The target was a protein from Protostomia containing a syntaxin 6/10/61 N-terminal domain, and the sequence used may represent only that domain.

Target sequence: MSLEDPFFVVKDEIVKAIANNKTLFERWNQYQDPSSLPSKEDIEWTTSELRKGLRSIEWDLEDLEETVGILLSCASLCDFVNGFEICRR

The starting design was a 63-residue minibinder with two helices: MLSEEAIEEAMELMDSLERELDEALERGDPEEAAEVVRRAKEGFADFLRRNGFLPGGRRRRAA

This is the structural model for those sequences.
């Protein structure tokens, strides 16, 4: 059993974080509709979560950049993904 | 409060990252993937810096 490639683990988290932020954006757009009648607390929470989500994506990108650096170190010996073993240090 | 323009910019950053990363992976090119990730990280960092406080930096007039 080869090591799981951490690049794809982090990529999957980024894709999920993007999807979550898109959902929060949808809610934020709904608050512009007068029929929605959101509370101040709902608006502030959604805005805060959007900001956190964007920061989380930036942090995940730092992790992804690190995992790509490992792949580049092993690129001549290992395939990029698909159950291929990551070269041990 | 985040402006509509800022949110659209964030959405474009997320869409571009997702698409360009998938393209690099399809080609099996880790150097391209690294460049996509580095560029996206800089884009998100710049966006957060410009909007680190809620848009305009002076949006807390009611507070």
């Amino acid at each position: 059993m080869s090591l799981e490639d951490p690049f794809f683990v982090v990529k999957d988290e980024i894709v999920k974080a993007i999807a979550n932020n898109k959902t929060l954006f949808e809610r934020w757009n709904q608050y512009q509709d007068p029929s929605s009648l959101p509370s101040k607390e709902d608006i502030e929470w959604t805005t805060s979560e959007l900001r956190k989500g964007l920061r989380s994506i930036e942090w995940d990108l730092e992790d992804l950049e690190e995992t790509v650096g490992i792949l580049l170190s092993c690129a001549s010996l290992c395939d990029f993904v698909n159950g291929f073993e990551i070269c041990r240090r | 409060m985040l402006s509509e323009e800022a949110i659209e910019e964030a959405m474009e950053l997320m869409d571009s990252l997702e698409r360009e990363l998938d393209e690099a992976l399809e080609r099996g090119d880790p150097e391209e993937a690294a460049e996509v990730v580095r560029r996206a990280k800089e884009g998100f960092a710049d966006f957060l810096r410009r909007n680190g406080f809620l848009p305009g930096g002076r949006r807390r007039r009611a507070a």

The target's site was mostly helical. Phe7, Phe8, Leu64, Val68 and Leu72 lay at one end, beside a loop carrying Phe80 and Phe84. Ile18, Ile57 and Leu61 formed the middle, and Phe25, Trp28 and Leu54 the other end, with Lys11, Lys22, Arg55, Glu58 and Glu65 supplying charges. No experiments stand behind these structures or binding outcomes; all are predictions. Each step was compared with the current lead, initially the starting design, and all substitutions were in the binder.

The first step, Glu4Met + Leu21Phe + Leu48Ile + Leu54Arg, was predicted to bind about the same and was not kept. Met4 settled against target Trp28, and Phe21 reached target Phe7 and Leu64. Ile48 lost target Leu54, while the binder's new Arg54 only grazed target Arg55. Gains and losses may have cancelled.

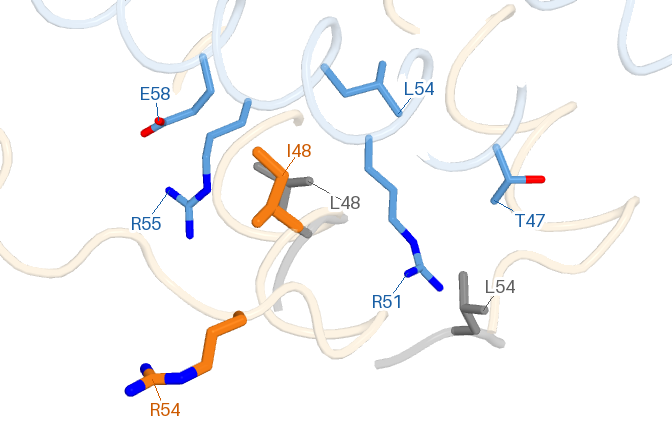
Leu48Ile and Leu54Arg near target Arg51, Leu54, Arg55 and Glu58, with old side chains in gray, new ones in orange and target residues in blue. Only one of the repeated predictions is pictured each time, with dashes for its possible hydrogen bonds; the discussion ignores those that don't recur across predictions.

Glu4Asn + Met14Val likely made a looser binder than the current lead. Met14 had reached target Ile18, Asn21 and Ile57, whereas the short, branched valine touched only Ile18. Asn4 formed a hydrogen bond to target Asn29, but the pose shifted and the first helix lost packing on target Phe25, Trp28 and Leu54. Methionine's reach probably helped seat that helix.

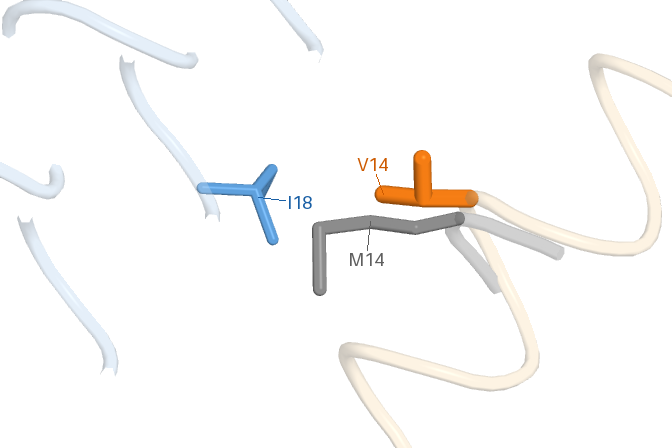
Met14Val beside target Ile18, with the old binder laid onto the new pose.

Leu2Phe + Leu48Phe and the current lead came out level in predicted binding, so the lead stood. Phe2 packed against target Thr47 and Leu50, and Phe48 kept leucine's partners, target Leu54, Arg55 and Glu58. There seemed to be room for rings, but no evident benefit.

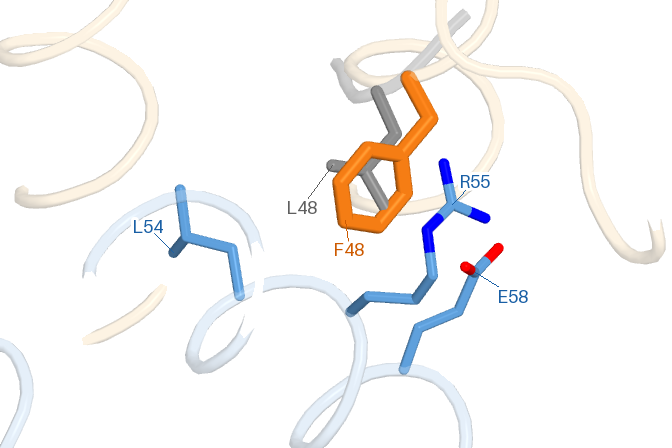
Leu48Phe with target Leu54, Arg55 and Glu58.

Swapped into the current lead, Met11Ile + Leu17Phe + Phe47Tyr + Leu48Ala left predicted binding about unchanged and was set aside. Phe17 added target Ile14 and Ile18 to its contact with Leu61, and Tyr47 stayed on target Leu54. Ile11 lost target Lys22, and Ala48 gave up nearly all of leucine's packing. The broader hydrophobic contact at binder position 17 may have compensated.

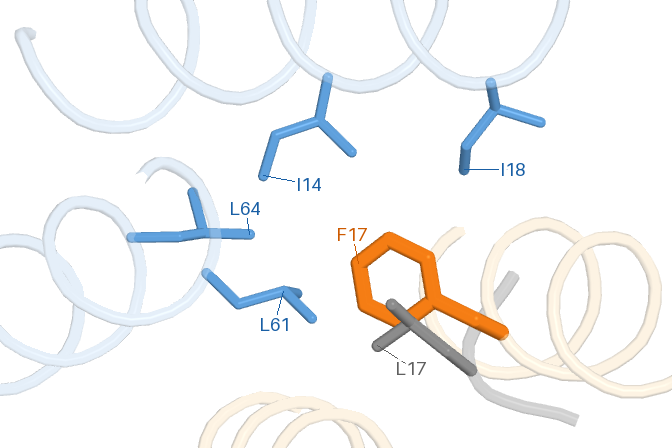
Leu17Phe among target Ile14, Ile18, Leu61 and Leu64.

Glu4Gln + Leu17Glu + Leu48Val seemed to hurt predicted binding. Neither Glu17 nor Val48 held a steady target contact, and Gln4 merely brushed target Asn29. Since alanine had been tolerated at binder position 48, the likelier culprit was Glu17, a carboxylate where leucine had covered the nonpolar target Leu61.

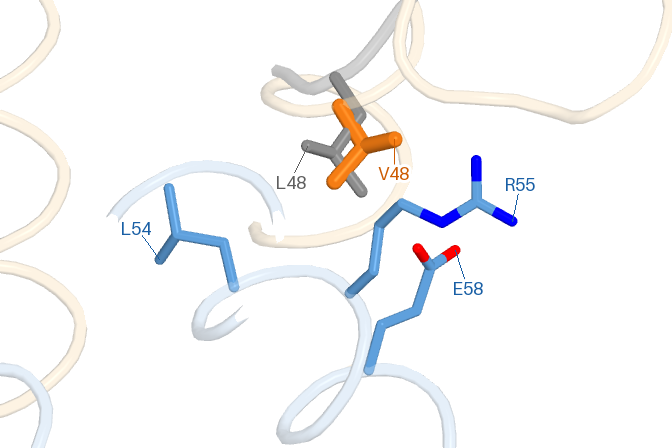
Leu48Val near target Leu54, Arg55 and Glu58.

The Leu17Gly + Glu18Asp + Ala45Val variant was predicted to bind worse. Asp18 gained a salt bridge to target Lys11 and Val45 packed on target Glu58, but Gly17 lost target Leu61, and other first-helix contacts fell away. Glycine offers no side chain and tends to destabilize helices, so the result again suggested a need for hydrophobic bulk at binder position 17.

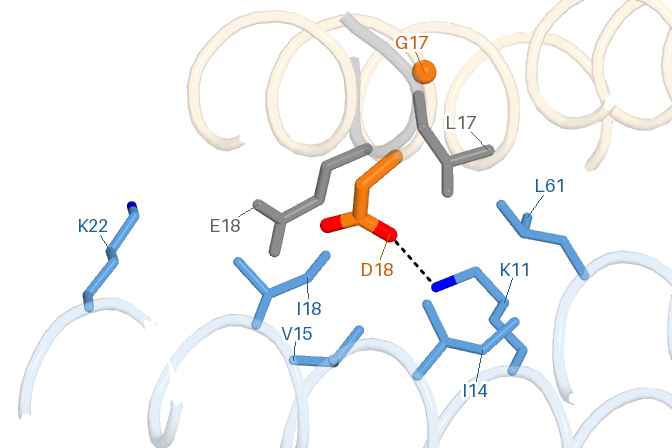
Glu18Asp and Leu17Gly near target Lys11, Ile18, Lys22 and Leu61.

Glu4Asn + Val37Met likely loosened binding. Asn4 packed on target Trp28 and hydrogen-bonded to target Gln32. Met37 reached target Phe7 and Val68 but left Leu61, while binder Ala34 and Lys41 lost target Val68 and Leu61, respectively. The longer side chain may have crowded the second helix, although Asn4 had also appeared in an earlier weaker variant.

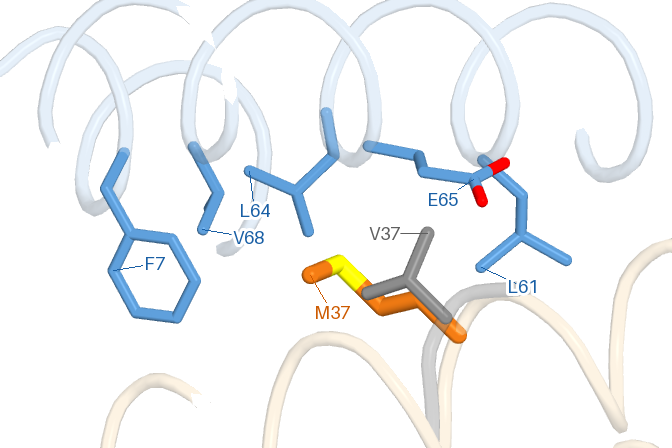
Val37Met among target Phe7, Leu61, Leu64, Glu65 and Val68.

Against the current lead, Leu21Val + Ala34Trp + Leu48His was modelled as weaker. Val21 retained target Lys11, and Trp34 extended from target Val68 to Leu72. His48 lost target Arg55 but gained a hydrogen bond to Glu58. These contacts did not clearly explain the decline.

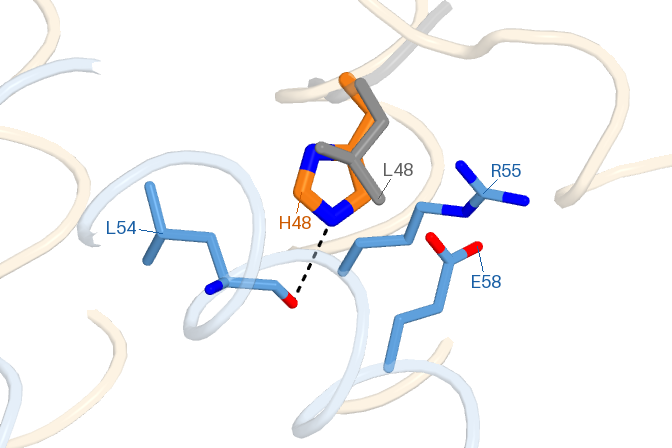
Leu48His with target Leu54, Arg55 and Glu58.

Introducing Glu4Asp + Leu25Phe + Ala33Val made little difference to predicted binding, and the lead stayed. Asp4 had no steady partner, and Phe25 exchanged target Phe80 for Leu64. Val33 reached target Phe7, Leu64 and Val68, a hydrophobic patch that alanine had left alone. Packing lost by binder Ala10, Pro30 and Ala34 may have offset that gain.

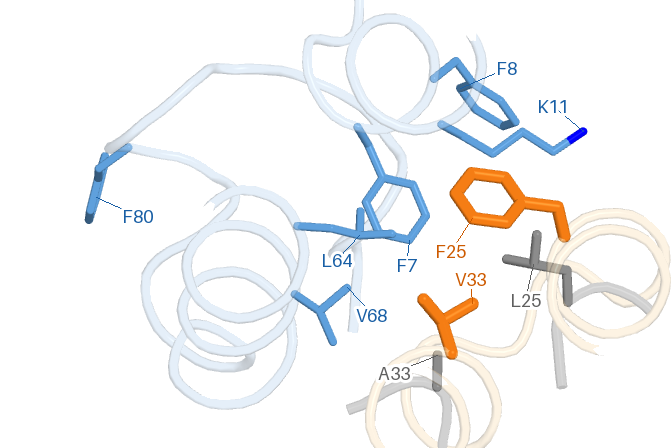
Leu25Phe and Ala33Val near target Phe7, Phe8, Lys11, Leu64, Val68 and Phe80.

Leu21Phe + Phe44Arg + Leu48Asn appeared to damage predicted binding severely. The model could not place this binder reliably, so its contacts were unknown. Binder Phe44 had spanned target Leu54, Ile57, Glu58 and Leu61, with Leu48 beside it. Phe21 had been tolerated before, so putting charged and polar groups over that largely nonpolar surface was the probable cause.

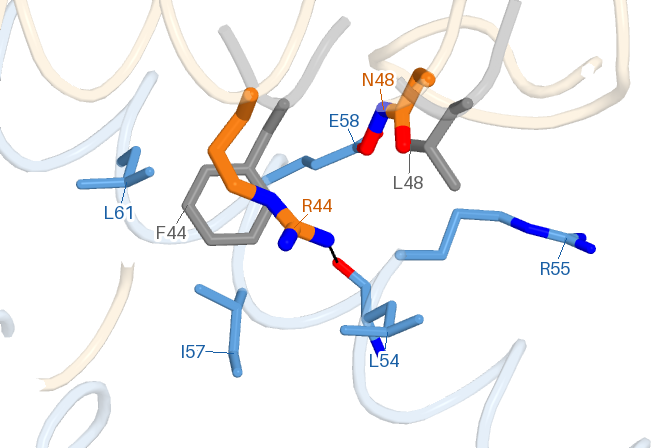
Phe44Arg and Leu48Asn with target Leu54, Arg55, Ile57, Glu58 and Leu61.

The Pro30Leu + Lys41Arg + Gly56Ala + Ala63Gln variant was predicted to bind better and became the current lead. Pro30 had touched target Leu72 and Phe80; Leu30 lay against Leu71 and Leu72, a good chemical match. Arg41 reproduced lysine's packing and its salt bridge to target Glu65. The two tail substitutions made no steady contact, and no single change could be credited.

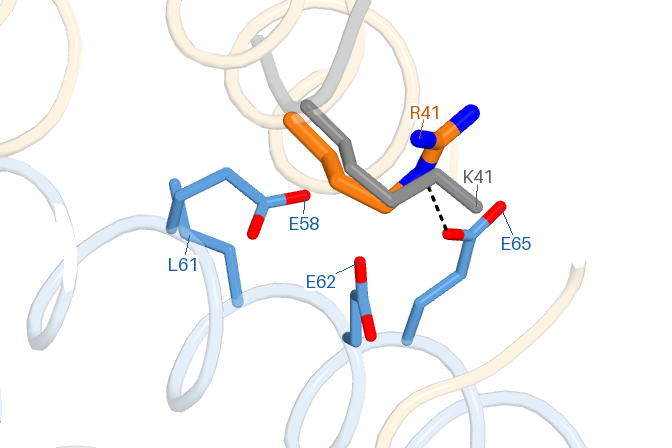
Lys41Arg with target Glu58, Leu61, Glu62 and Glu65.

Glu4Leu + Glu31Leu + Ala33Leu likely made a tighter binder, and all three were carried forward. Leu4 stayed on target Trp28, and Leu31 packed against target Leu72, which glutamate had only grazed in the current lead. Leu33 reached target Phe7, Val68 and Phe84 where alanine had no steady contact, and binder Leu25 also gained Phe84. Fuller coverage of this hydrophobic end plausibly explained the improvement.

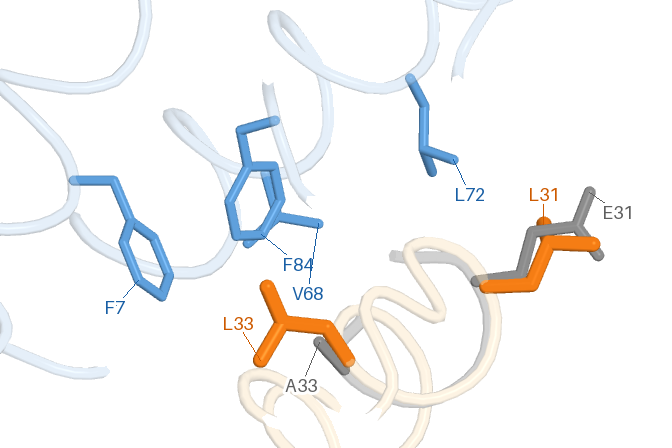
Ala33Leu and Glu31Leu against target Phe7, Val68, Leu72 and Phe84.

Glu18Leu + Gly28Pro + Arg41Lys + Phe53His matched the current lead in predicted binding and was not adopted. Leu18 traded a salt bridge to target Lys22 for packing on Val15, Pro28 made no steady contact, and His53 lost target Arg51. Lys41 kept all of arginine's contacts, suggesting that either long, positive side chain suited target Glu65.

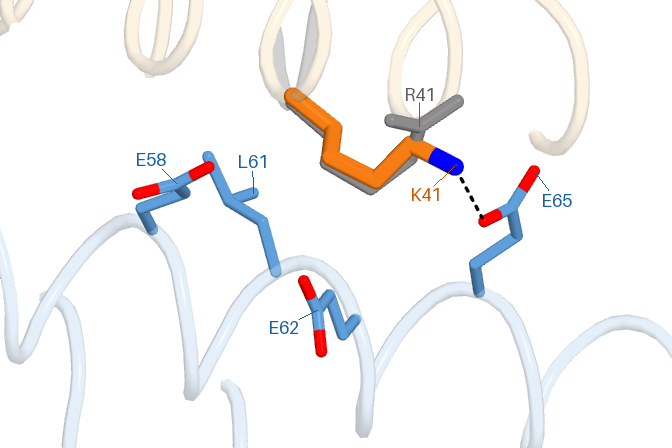
Arg41Lys with target Glu58, Leu61, Glu62 and Glu65.

Placed in the current lead, Leu21Tyr + Leu25Arg + Phe53Trp impaired predicted binding. Tyr21 added target Lys11 and Trp53 added target Leu54. Arg25, however, abandoned target Phe7, Phe8, Lys11 and Phe84 for a salt bridge to Asp5, and binder Leu33 lost target Val68 and Phe84. An exposed ion pair was probably a poor exchange for that hydrophobic packing.

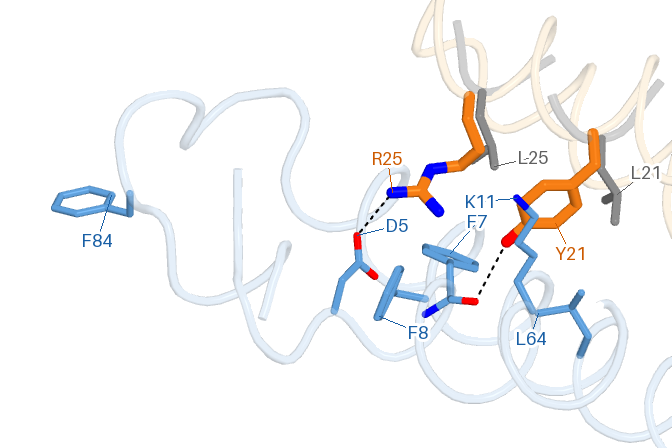
Leu25Arg and Leu21Tyr near target Asp5, Phe7, Phe8, Lys11, Leu64 and Phe84.

Ile7Ala + Asp15Asn seemed to help predicted binding, and the pair joined the current lead. Ala7 still touched target Phe25 and Trp28, while Asn15 replaced a salt bridge to target Lys22 with a hydrogen bond. Binder Leu2, Ala10 and Met14 gained target Trp28, Phe25 and Lys22, respectively. The smaller side chain may have let the helix settle closer to the aromatic rings, though neither substitution was tried alone.

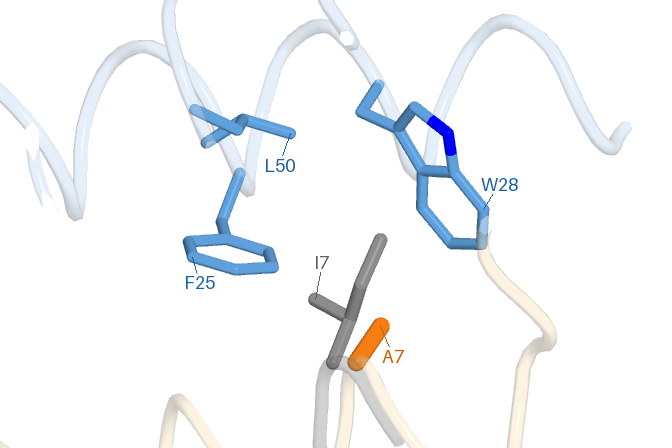
Ile7Ala beside target Phe25, Trp28 and Leu50.

The Met1Tyr + Leu25Trp + Phe53Tyr + Arg60Lys variant was expected to bind worse. Trp25 kept target Phe7 and Phe8 but exchanged Lys11 and Phe84 for target Glu4, perhaps being too bulky for leucine's place. Tyr53 lost packing on target Leu54 and a backbone hydrogen bond to target Arg55, which may also have mattered. Tyr1 and Lys60 made little or no contact.

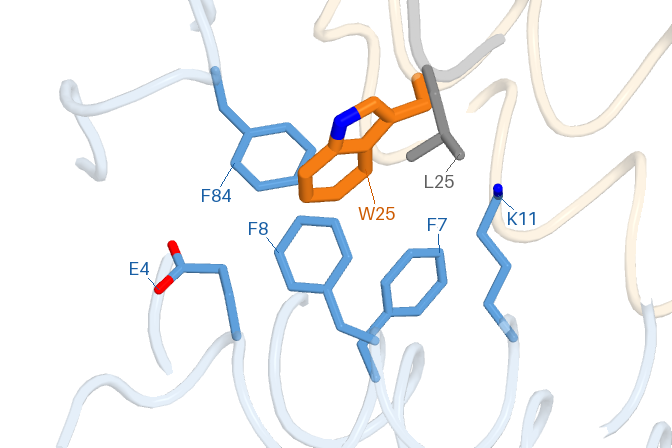
Leu25Trp with target Glu4, Phe7, Phe8, Lys11 and Phe84.

Ser3Thr + Gly57Ser likely made the binder neither tighter nor looser, and was not retained. Both lay in the binder's terminal loops. Thr3, like serine, only skimmed target Trp28, and Ser57 had no steady partner, so these mild changes presumably had little to act on.

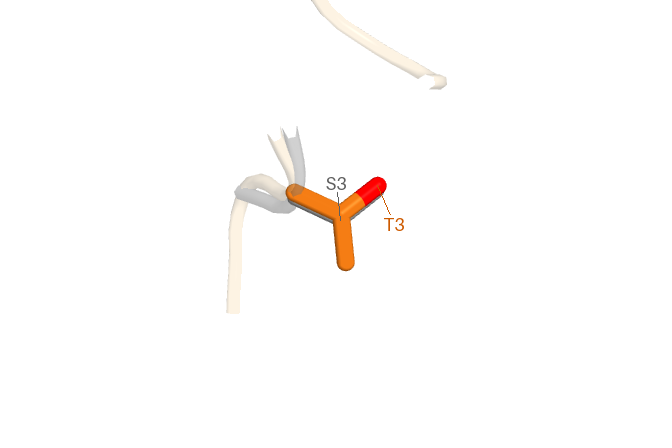
Ser3Thr, with no target residue close enough to be drawn.

Compared with the current lead, Met11Trp + Leu31Trp + Phe44Lys was predicted to bind far more weakly. Trp11 kept methionine's partners and added target Glu26, and Trp31 remained on target Leu72. Lys44 lost target Leu54 and Ile57, while binder Ala10 and Met14 came off target Phe25. Salt bridges gained elsewhere did not rescue it. As with arginine earlier, a charge in place of Phe44 probably undermined a central anchor, though the tryptophans may have contributed.

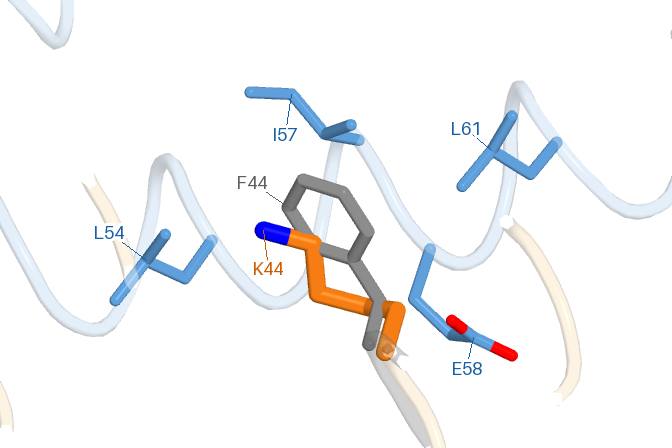
Phe44Lys with target Leu54, Ile57, Glu58 and Leu61.

Adding Ala10Leu + Leu48Glu + Arg61Asn sharply reduced predicted binding. Despite its size, Leu10 lost target Phe25 and only grazed target Leu54, suggesting a poor fit where alanine had sufficed. Glu48 retained target Leu54 but brought a negative charge close to target Glu58, a likely source of repulsion. Asn61 remained away from the interface.

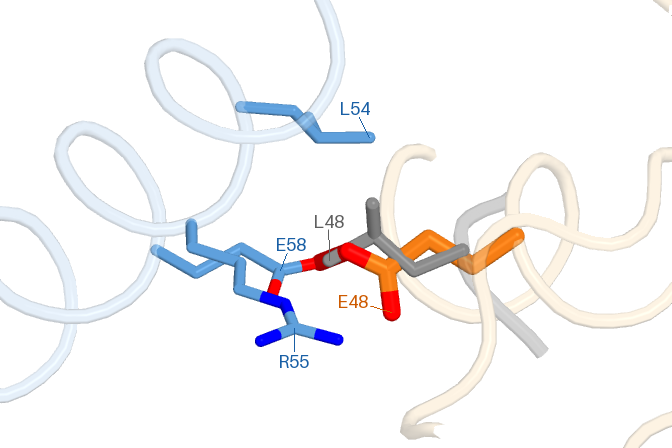
Leu48Glu near target Leu54, Arg55 and Glu58.

The best design was therefore the lead produced by Ile7Ala + Asp15Asn, which also carried Glu4Leu + Pro30Leu + Glu31Leu + Ala33Leu + Lys41Arg + Gly56Ala + Ala63Gln. It was predicted to bind far better than the starting design, with a confidently modelled interface.

Final sequence: MLSLEAAEEAMELMNSLERELDEALERGDLLELAEVVRRAREGFADFLRRNGFLPAGRRRRAQ

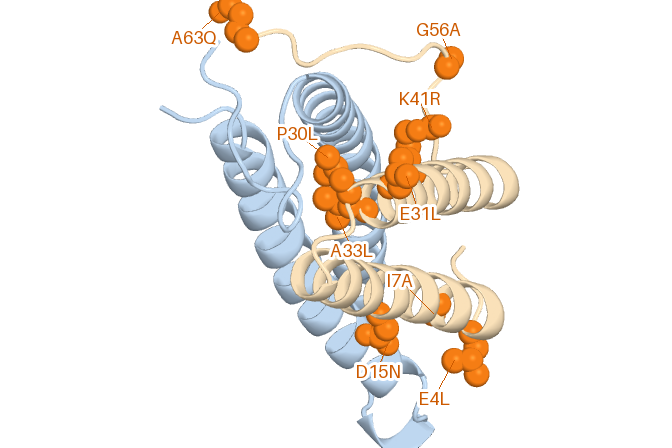
The final complex, with the target in pale blue, the binder in pale orange and side chains that differ from the start as orange spheres.

Overall, the predictions favored continuous hydrophobic coverage of this target, with side chains sized to fit. The center was carried by binder Phe44 over target Leu54, Ile57 and Leu61, the long Met14 reaching target Ile18 and Ile57, and leucine or phenylalanine at binder position 17. At one end, leucines at binder positions 25, 30, 31 and 33 covered target Phe7, Phe8, Val68, Leu72 and Phe84, with a compact Val37 nearby. At the other, alanines at binder positions 7 and 10 suited target Phe25 and Trp28. Binder position 41 accepted lysine or arginine opposite target Glu65, while Asn15 and Glu18 met target Lys22.

Because substitutions came in groups, the cautions remained inferences. The predictions argued against charge at binder positions 17, 25 and 44, glycine at 17, a short side chain at 14, and extra bulk at 10 or 37 or as large as tryptophan at 25. Binder position 48 tolerated several nonpolar residues, but every variant with a polar one there fared worse, and acid beside target Glu58 looked especially unsuitable. Above all, they favored preserving hydrophobic packing over trading it for a new salt bridge or hydrogen bond.